# Learning a protein's surface one substitution at a time

The target is the ribonuclease P protein component from Candidatus Legionella polyplacis, and the binder is a nanobody.

Target sequence: MYFFGKSRRIFKTKDFELVFRNSERMVVFCFILLFWKNLLGDTSRLGIVLSKRIIKKSCNRNNIKRLIKETFRLITFINNLDIVILVNAKIVGLSNQCVIYILNDVWKKIQKINI
Starting nanobody sequence: EVQLVESGGGLVEAGGSLRLSCVASGLTFSDYNMAWFRQVPGQEREFVSHIYSIESFPYYADSVKGRFTISRDNAKNAMYLQMNELKPDDTAVYYCAAVDDRNYDVENPSEVDFWGQGTQVTVSS

Backbone model:
């Protein structure tokens, strides 16, 4: 069973900072992935960084966040990771289909990581 | 005109400390991710550390983790690098770099929007 509750989210500032400080990094087109081993939990967690300077309208930001969450919740990881996904300005003008394609490639690469 | 001016470089013995500063003008400092790079003659510029505009989140190259501390002060348009436990391998010209905060690929020198002129750090054994 795959779901996306609070236990699967990073939302506290200090948890974000730990990932930013300690992470390994991967760049996949419009996404920068920061990931670090989750020593305290029993599942991988996701934090999303998407600035309103990149996408001004909140409905459009929420659409992108939804695509990220929907594709993430379906993934089984080899190791429990804390993952922060940073959304670059290169996302502007991409269709939902293109974004989903890139995200599936992102998760395929990250789910195989053994750190 | 955008200017990034580094200071605080110099000669120090191994194990010593230096504090680098970068003062920016001609830009809205809070809209930039800031970084330090370093370069030894004949080599490419090497990423050292960056600090995102978002929450001033820092990040460090493995070679400097635990020894260097990056910080920023948006009110002073300044970024700092506290360098402790310096080694001869840290000898280089250190450059301040600014990347628009809509670009999170701050470790890639080709993504840098503005460079400083550099400050020499020399660590003697």
């Amino acid at each position: 069973m795959y779901f996306f509750g609070k236990s699967r989210r990073i939302f506290k500032t200090k948890d974000f900072e730990l990932v930013f400080r300690n992470s390994e990094r991967m760049v996949v087109f419009c996404f920068i992935l920061l990931f670090w081993k989750n020593l305290l939990g029993d599942t991988s967690r996701l934090g999303i960084v998407l600035s309103k300077r990149i996408i001004k309208k909140s409905c459009n930001r929420n659409n992108i966040k939804r695509l990220i969450k929907e594709t993430f919740r379906l993934i089984t990881f080899i190791n429990n990771l804390d993952i922060v996904i940073l959304v670059n300005a290169k996302i502007v003008g991409l269709s939902n289909q293109c974004v989903i394609y890139i995200l599936n490639d992102v998760w395929k690469k990250i789910q195989k990581i053994n750190i | 005109e955008v200017q990034l001016v580094e200071s605080g470089g110099g000669l120090v013995e191994a194990g010593g400390s230096l504090r680098l500063s970068c003062v920016a003008s001609g830009l809205t400092f809070s809209d930039y991710n800031m970084a330090w790079f370093r370069q030894v003659p004949g080599q490419e510029r090497e990423f050292v550390s960056h600090i995102y505009s978002i929450e001033s989140f820092p990040y460090y190259a493995d070679s400097v983790k635990g020894r260097f501390t990056i910080s920023r002060d948006n009110a002073k348009n300044a970024m700092y690098l506290q360098m402790n436990e310096l080694k001869p391998d840290d000898t280089a010209v250190y450059y301040c770099a600014a990347v628009d905060d809509r670009n999170y690929d701050v470790e890639n020198p080709s993504e840098v929007d503005f460079w400083g002129q550099g400050t020499q750090v020399t660590v003697s054994s």

Structures and outcomes alike are computed here, not measured, so experiments might disagree with them.

Residues are numbered sequentially along each chain. The target's site combines a greasy strand surface (I32, V49, L86, V87), a helix bearing F20, and two positively charged arginines, R25 and R53. In the starting nanobody, CDR2 residues Y52, E55, F57 and Y59 lie near the helix and R25. From CDR3, Y104 covers the greasy strands, D100 and D101 form salt bridges with R53, and E107 forms one with R25. D31, in CDR1, also rests against R53.

## 1. Y104L

Y104 sits in CDR3 against the target's I32, V49, L86 and V87, and its backbone hydrogen-bonds to N88. Can a smaller, purely greasy leucine do the same job?

The mutant is predicted to bind about as well as the start, which stays the best design so far. L104 keeps I32 and L86, while its backbone now bonds to R25. The whole nanobody shifts: F57 gains V49, but Y52 loses F20 and R25. Gains and losses may roughly cancel.

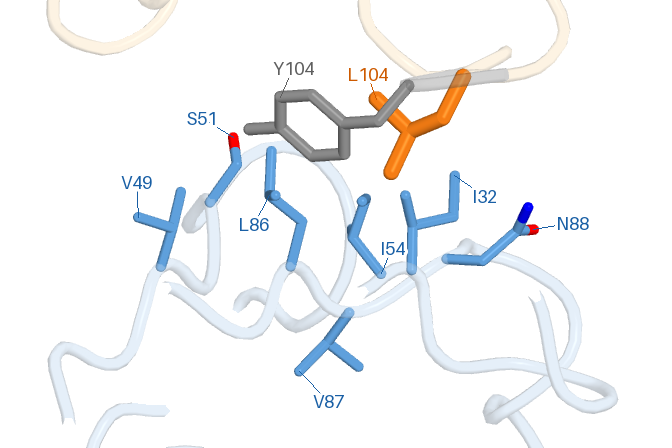
Close-up of Y104L, with the old side chain gray, the new one orange, and target residues including I32, V49, L86 and N88 blue. These views use one predicted model apiece and draw its polar contacts as dashes; the text follows the consensus of the predictions, so the two can differ.

## 2. Y104I

The same tyrosine, in the same starting design, can instead become isoleucine, which has as many carbons as leucine but branches closer to the backbone. Does that difference in shape matter?

By the model, this mutant is less likely to bind, and the start is kept. No reliable placement emerges for I104, so the contacts cannot say why.

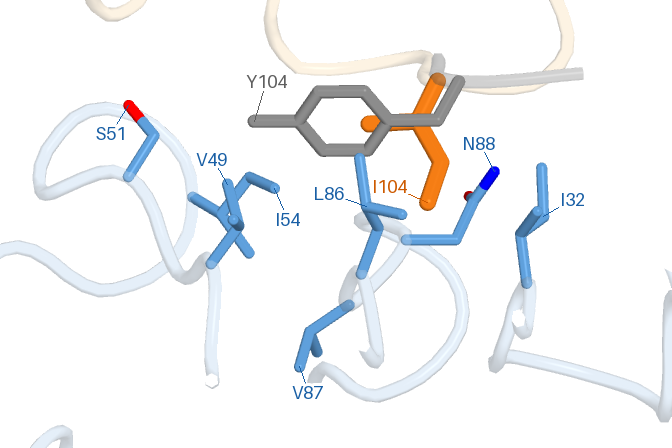
Close-up of Y104I near the target's I32, V49, L86, V87 and N88.

## 3. Y52L/E55R/Y59F

Three CDR2 residues change at once. Y52 touches F20 and hydrogen-bonds to R25, E55 lies against T13, and Y59 contacts R25 while its side chain bonds to the backbone of S23. What happens when two hydroxyls go and a negative charge turns positive?

Binding is predicted to weaken, so the start remains the best design so far. The model doesn't settle on a pose. Losing polar groups near R25 may hurt, but the three substitutions cannot be separated.

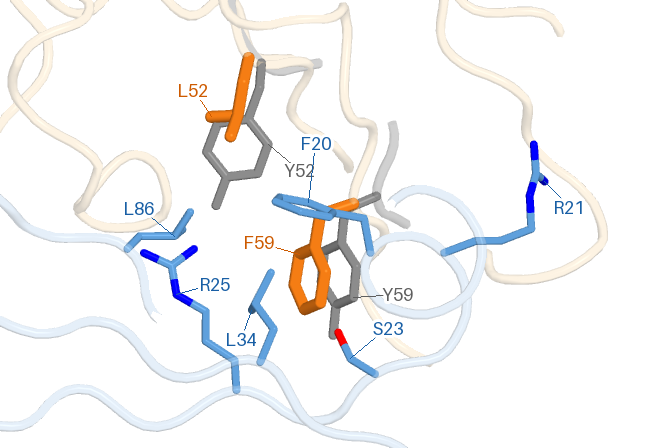
Close-up of Y52L and Y59F near the target's F20, S23, R25, L34 and L86.

## 4. Y52V/F57G/D105N

Y52 again touches F20 and R25. F57 lies against T13, F16, E17 and F20, while D105, in CDR3, only grazes V27, I32 and N88. Can the site spare two aromatic rings and one negative charge?

The mutant is predicted to bind far more weakly, and the start is kept. Its pose is uncertain. Glycine has no side chain to cover the helix, a plausible part of the loss, though not an isolated one.

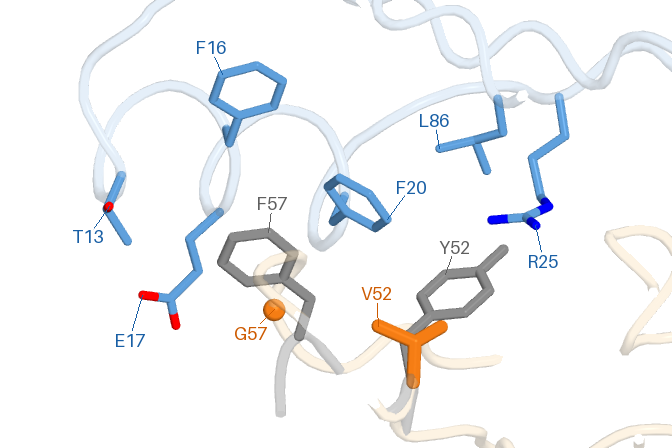
Close-up of Y52V and F57G, laid onto the earlier design's pose, near the target's T13, F16, F20, R25 and L86.

## 5. F57I

Now F57 changes alone, from a flat aromatic ring to a smaller, branched aliphatic chain. Would you expect it to hold on to the helix?

This mutant is predicted to bind far more tightly and becomes the best design so far. I57 keeps F20, gives up T13, F16 and E17, and gains V49. The nanobody shifts with it: I54 reaches S51, P58 meets F20 and Y59 meets L34. The smaller side chain probably allows this closer fit to the greasy strands.

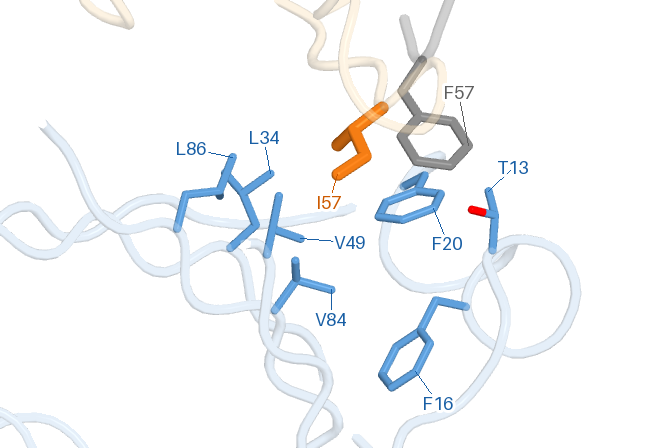
Close-up of F57I near the target's T13, F16, F20, L34, V49 and L86.

## 6. I57Y

With I57 resting on F20 and V49, what does an aromatic ring do here, this time carrying a hydroxyl?

Binding is predicted to weaken greatly, so I57 stays. Y57 returns to F16, E17 and F20 but leaves V49, and the nanobody's I54 loses V49 and S51. A bulky, partly polar ring seems to suit this spot less well than a compact greasy chain.

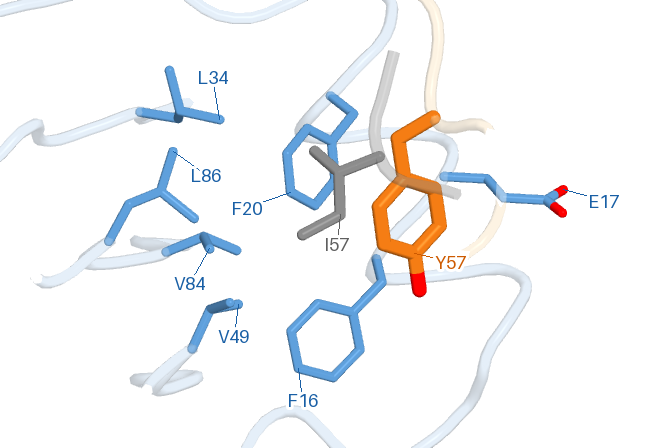
Close-up of I57Y near the target's F16, E17, F20, L34, V49 and L86.

## 7. D31P/Y52Q/E55I

In the best design so far, D31 forms a salt bridge with R53, Y52 rests on L86, and E55 has no lasting contact. Can all three be replaced?

By the model, the mutant is far less likely to bind, and it is set aside. Its pose is unclear. Proline cannot offer R53 a negative charge, which may contribute, but no single substitution can be blamed.

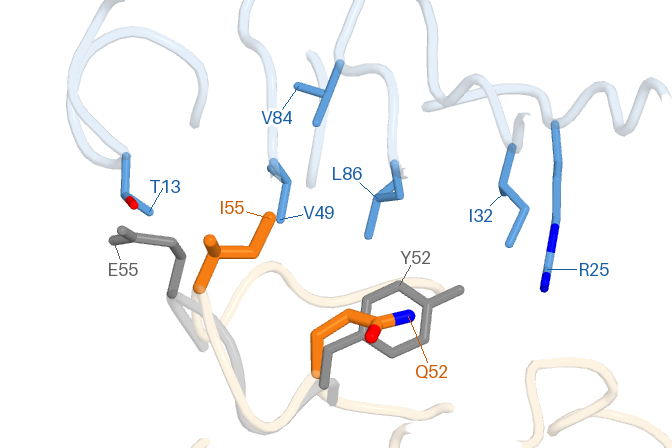
Close-up of Y52Q and E55I, laid onto the earlier design's pose, near the target's T13, R25, I32, V49 and L86.

## 8. E55G/P58T/Y104L

E55 is still idle, P58 lies on F20, and Y104 covers I32, I54, L86 and N88 while its backbone bonds to R25. Does changing all three move the prediction?

Hardly: the mutant is predicted to bind about equally well, and the best design so far stands. T58's side chain hydrogen-bonds to the backbone of F20, while L104 keeps I32, N88 and the bond to R25. One kind of contact may simply be replacing another.

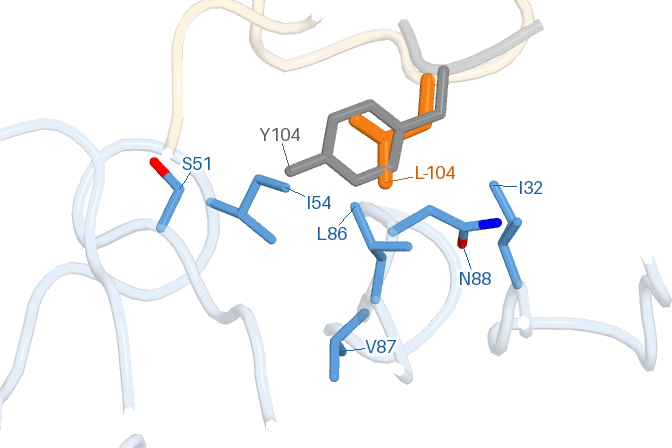
Close-up of Y104L near the target's I32, I54, L86, V87 and N88.

## 9. I54V

The nanobody's I54, in CDR2, touches V49 and S51. Is one carbon fewer enough to notice?

Predicted binding is essentially unchanged, and I54 is kept. V54 still meets V49 but no longer S51. Both residues are greasy and similar in size, which fits the small effect.

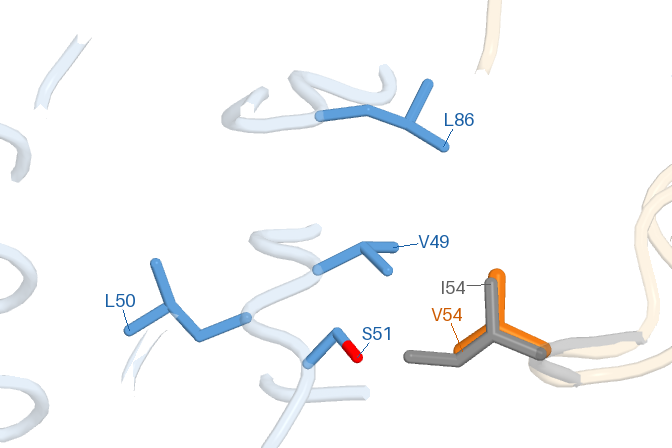
Close-up of I54V near the target's V49, L50, S51 and L86.

## 10. D31P/Y52D/D101M

D31 and D101 each form a salt bridge with R53, and Y52 sits on L86. What if both acids go and a new one appears at position 52?

The mutant is predicted to bind far more weakly, leaving the best design so far in place. The model offers no dependable pose. R53 probably misses its negative partners, though the substitution at Y52 may matter too.

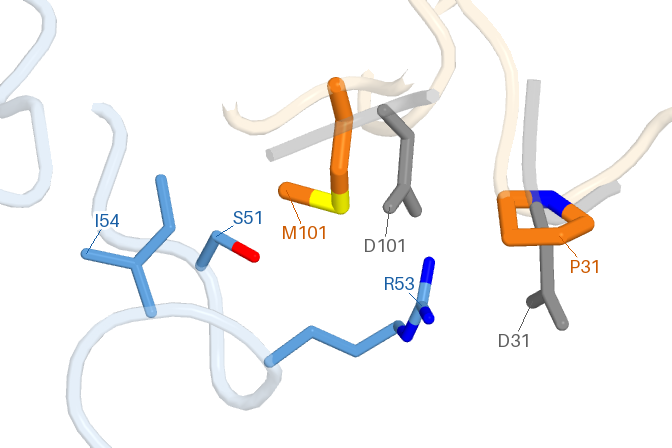
Close-up of D31P and D101M, laid onto the earlier design's pose, near the target's S51, R53 and I54.

## 11. Y104L

Leucine at position 104 now gets a test by itself beside I57. Y104 touches I32, I54, L86 and N88, with a backbone bond to R25. Does the trade pay?

This mutant is predicted to bind more tightly and becomes the best design so far. L104 keeps I32, I54 and N88 but loses the bond to R25. A compact greasy chain may suit this patch better, yet the same substitution made little difference in two other settings, so its value depends on its surroundings.

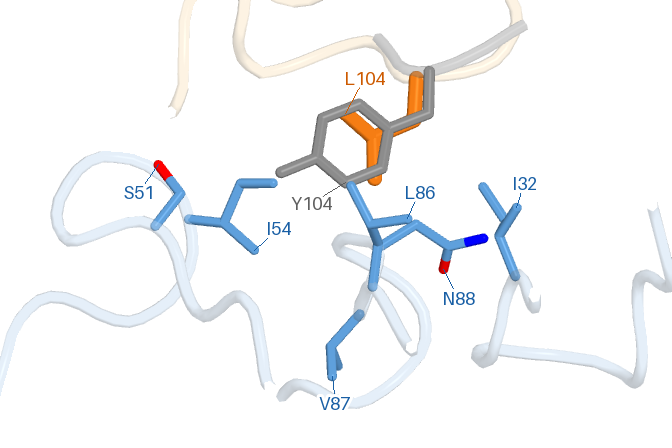
Close-up of Y104L near the target's I32, I54, L86, V87 and N88.

## 12. E55F

E55 only brushes T13. Could a large aromatic ring put that position to work?

Binding is predicted to weaken greatly, so E55 remains. F55 does reach F20 and V49, but I57 loses V49, P58 loses F20 and Y59 loses L34. The bulky newcomer probably crowds out its neighbors.

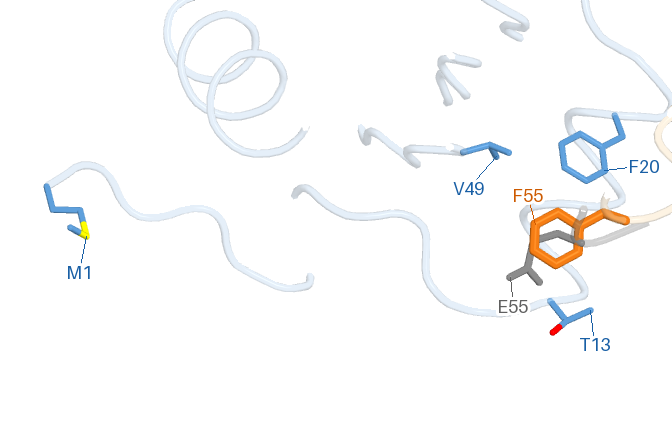
Close-up of E55F near the target's M1, T13, F20 and V49.

## 13. D31F/Y52G/Y59Q

D31 pairs with R53, Y52 covers L86, and Y59 lies against R25 and L34. Can the site do without this acid and these two tyrosines?

By the model, the mutant is far less likely to bind, and it goes no further. Its pose can't be trusted. The lost charge and aromatic rings are all plausible causes, with nothing to separate them.

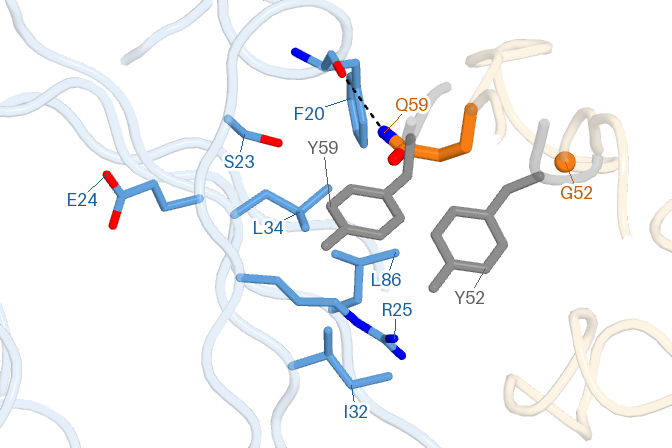
Close-up of Y52G and Y59Q near the target's F20, S23, R25, L34 and L86.

## 14. P58T

P58 rests on F20. Is a small polar threonine, by itself, a fair exchange?

The mutant is predicted to bind about as well, so P58 stays for now. T58's side chain hydrogen-bonds to the backbone of F20, which may make up for the lost greasy contact.

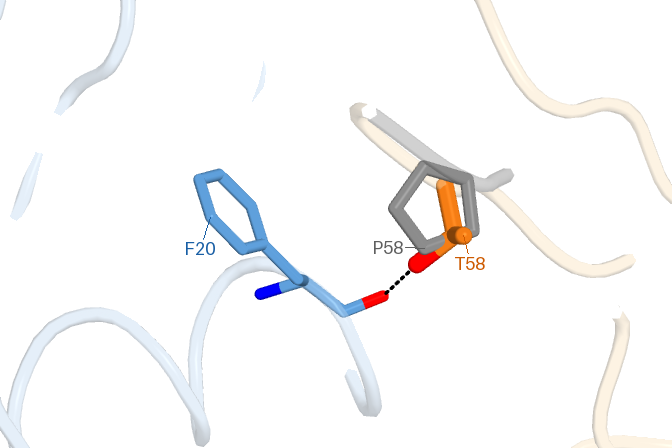
Close-up of P58T near the target's F20.

## 15. P58T/D105E/E107W

The same threonine returns with two CDR3 substitutions. P58 touches F20, D105 has no steady contact, and E107 forms a salt bridge with R25. Is that salt bridge worth giving up for a large aromatic ring?

The trio is predicted to strengthen binding and becomes the best design so far. T58 bonds to the backbone of F20, E105 forms a salt bridge with K90, and W107 covers R25, V27 and I32. Since P58T alone changes little, the gain probably needs D105E, E107W or both.

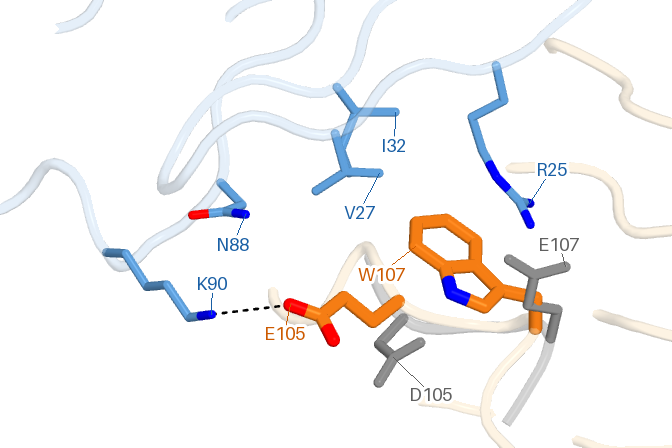
Close-up of D105E and E107W near the target's R25, V27, I32, N88 and K90.

## 16. Y52R/Y59G/D100E

Y52 covers L86, Y59 touches E24, R25 and L34, and D100 forms a salt bridge with R53. How much do these three carry together?

The mutant is predicted to bind far more weakly and is dropped. No firm pose supports a detailed account. Glycine leaves Y59's contacts without a side chain, a likely but unisolated loss.

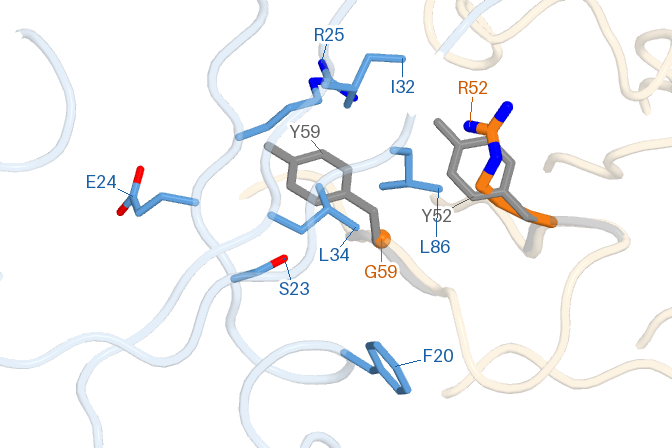
Close-up of Y52R and Y59G, laid onto the earlier design's pose, near the target's F20, E24, R25, L34 and L86.

## 17. L104A

L104 fills a patch formed by I32, L86 and N88. Would a much smaller greasy residue be enough?

Binding is predicted to weaken, and L104 is retained. A104 keeps only a backbone hydrogen bond to N88. Alanine is probably too short to cover I32 and L86.

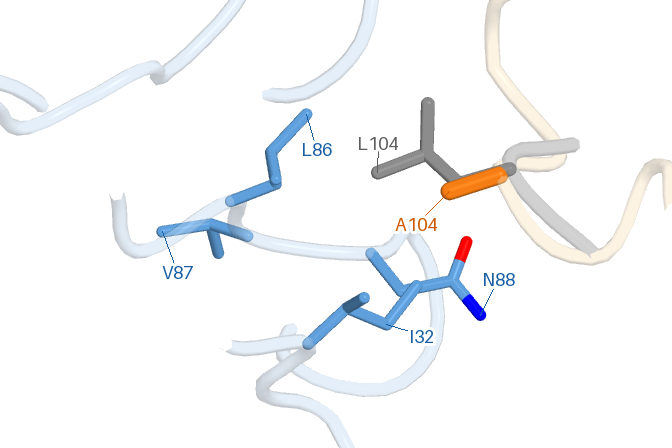
Close-up of L104A near the target's I32, L86, V87 and N88.

## 18. D31E/I54L/Y59M

These substitutions are gentle: acid for acid at D31, which pairs with R53; greasy for greasy at I54, on V49 and S51; and methionine for Y59, on E24, R25 and L34. Does similar chemistry suffice?

The mutant is predicted to bind more weakly, so the best design so far is unchanged. E31 and L54 keep their contacts, while M59 loses L34. That loss may matter, but the trial doesn't isolate it.

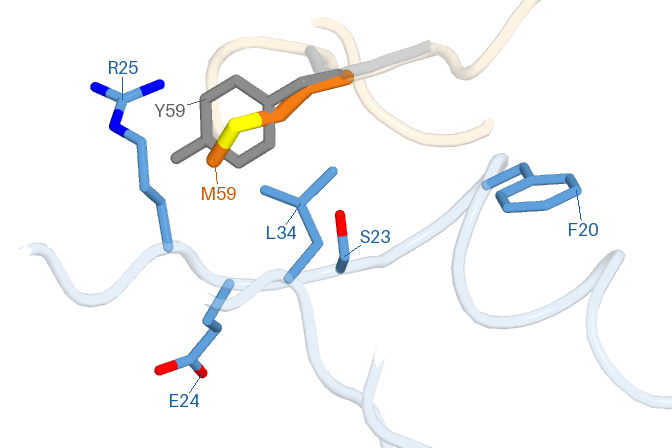
Close-up of Y59M near the target's F20, S23, E24, R25 and L34.

## The final design

The overall best is the mutant from trial 15, which carries F57I, P58T, Y104L, D105E and E107W. It is predicted to bind far more tightly than the start.

Final nanobody sequence: EVQLVESGGGLVEAGGSLRLSCVASGLTFSDYNMAWFRQVPGQEREFVSHIYSIESITYYADSVKGRFTISRDNAKNAMYLQMNELKPDDTAVYYCAAVDDRNLEVWNPSEVDFWGQGTQVTVSS

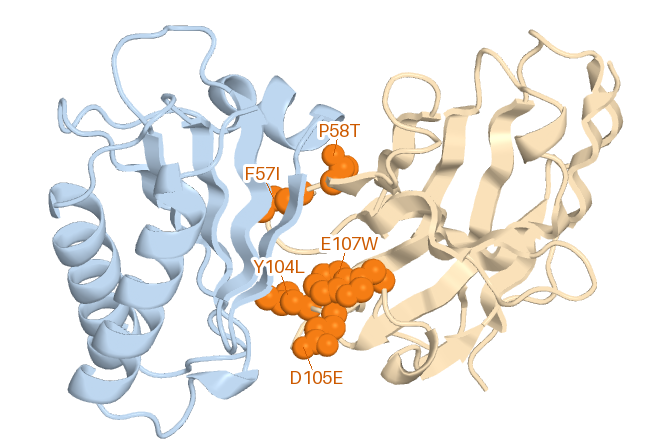
The whole final complex, with the target pale blue, the nanobody pale orange, and side chains that differ from the start shown as orange spheres.

## What this target wants from a binder

The predictions favor compact greasy side chains facing the strands. Position 57 is the clearest case: isoleucine reaches F20 and V49, while both aromatic residues tried there fare far worse. At 104, leucine is the best choice found, alanine looks too small, and isoleucine does poorly in the starting design. At 54, isoleucine and valine are nearly interchangeable.

Around R53, the predictions favor keeping the acids D31, D100 and D101. Every mutant that alters one is predicted to be weaker, even when another acid replaces it, but other substitutions always come along. The same caution applies to Y52 and Y59, whose replacements appear only in weaker groups.

At the edges, position 58 accepts proline or threonine. A large aromatic residue at 107, over R25, V27 and I32, and a glutamate at 105, facing K90, look favorable as a pair, though neither is tested alone. What to avoid is bulk at 55, where phenylalanine makes new contacts but costs its neighbors theirs.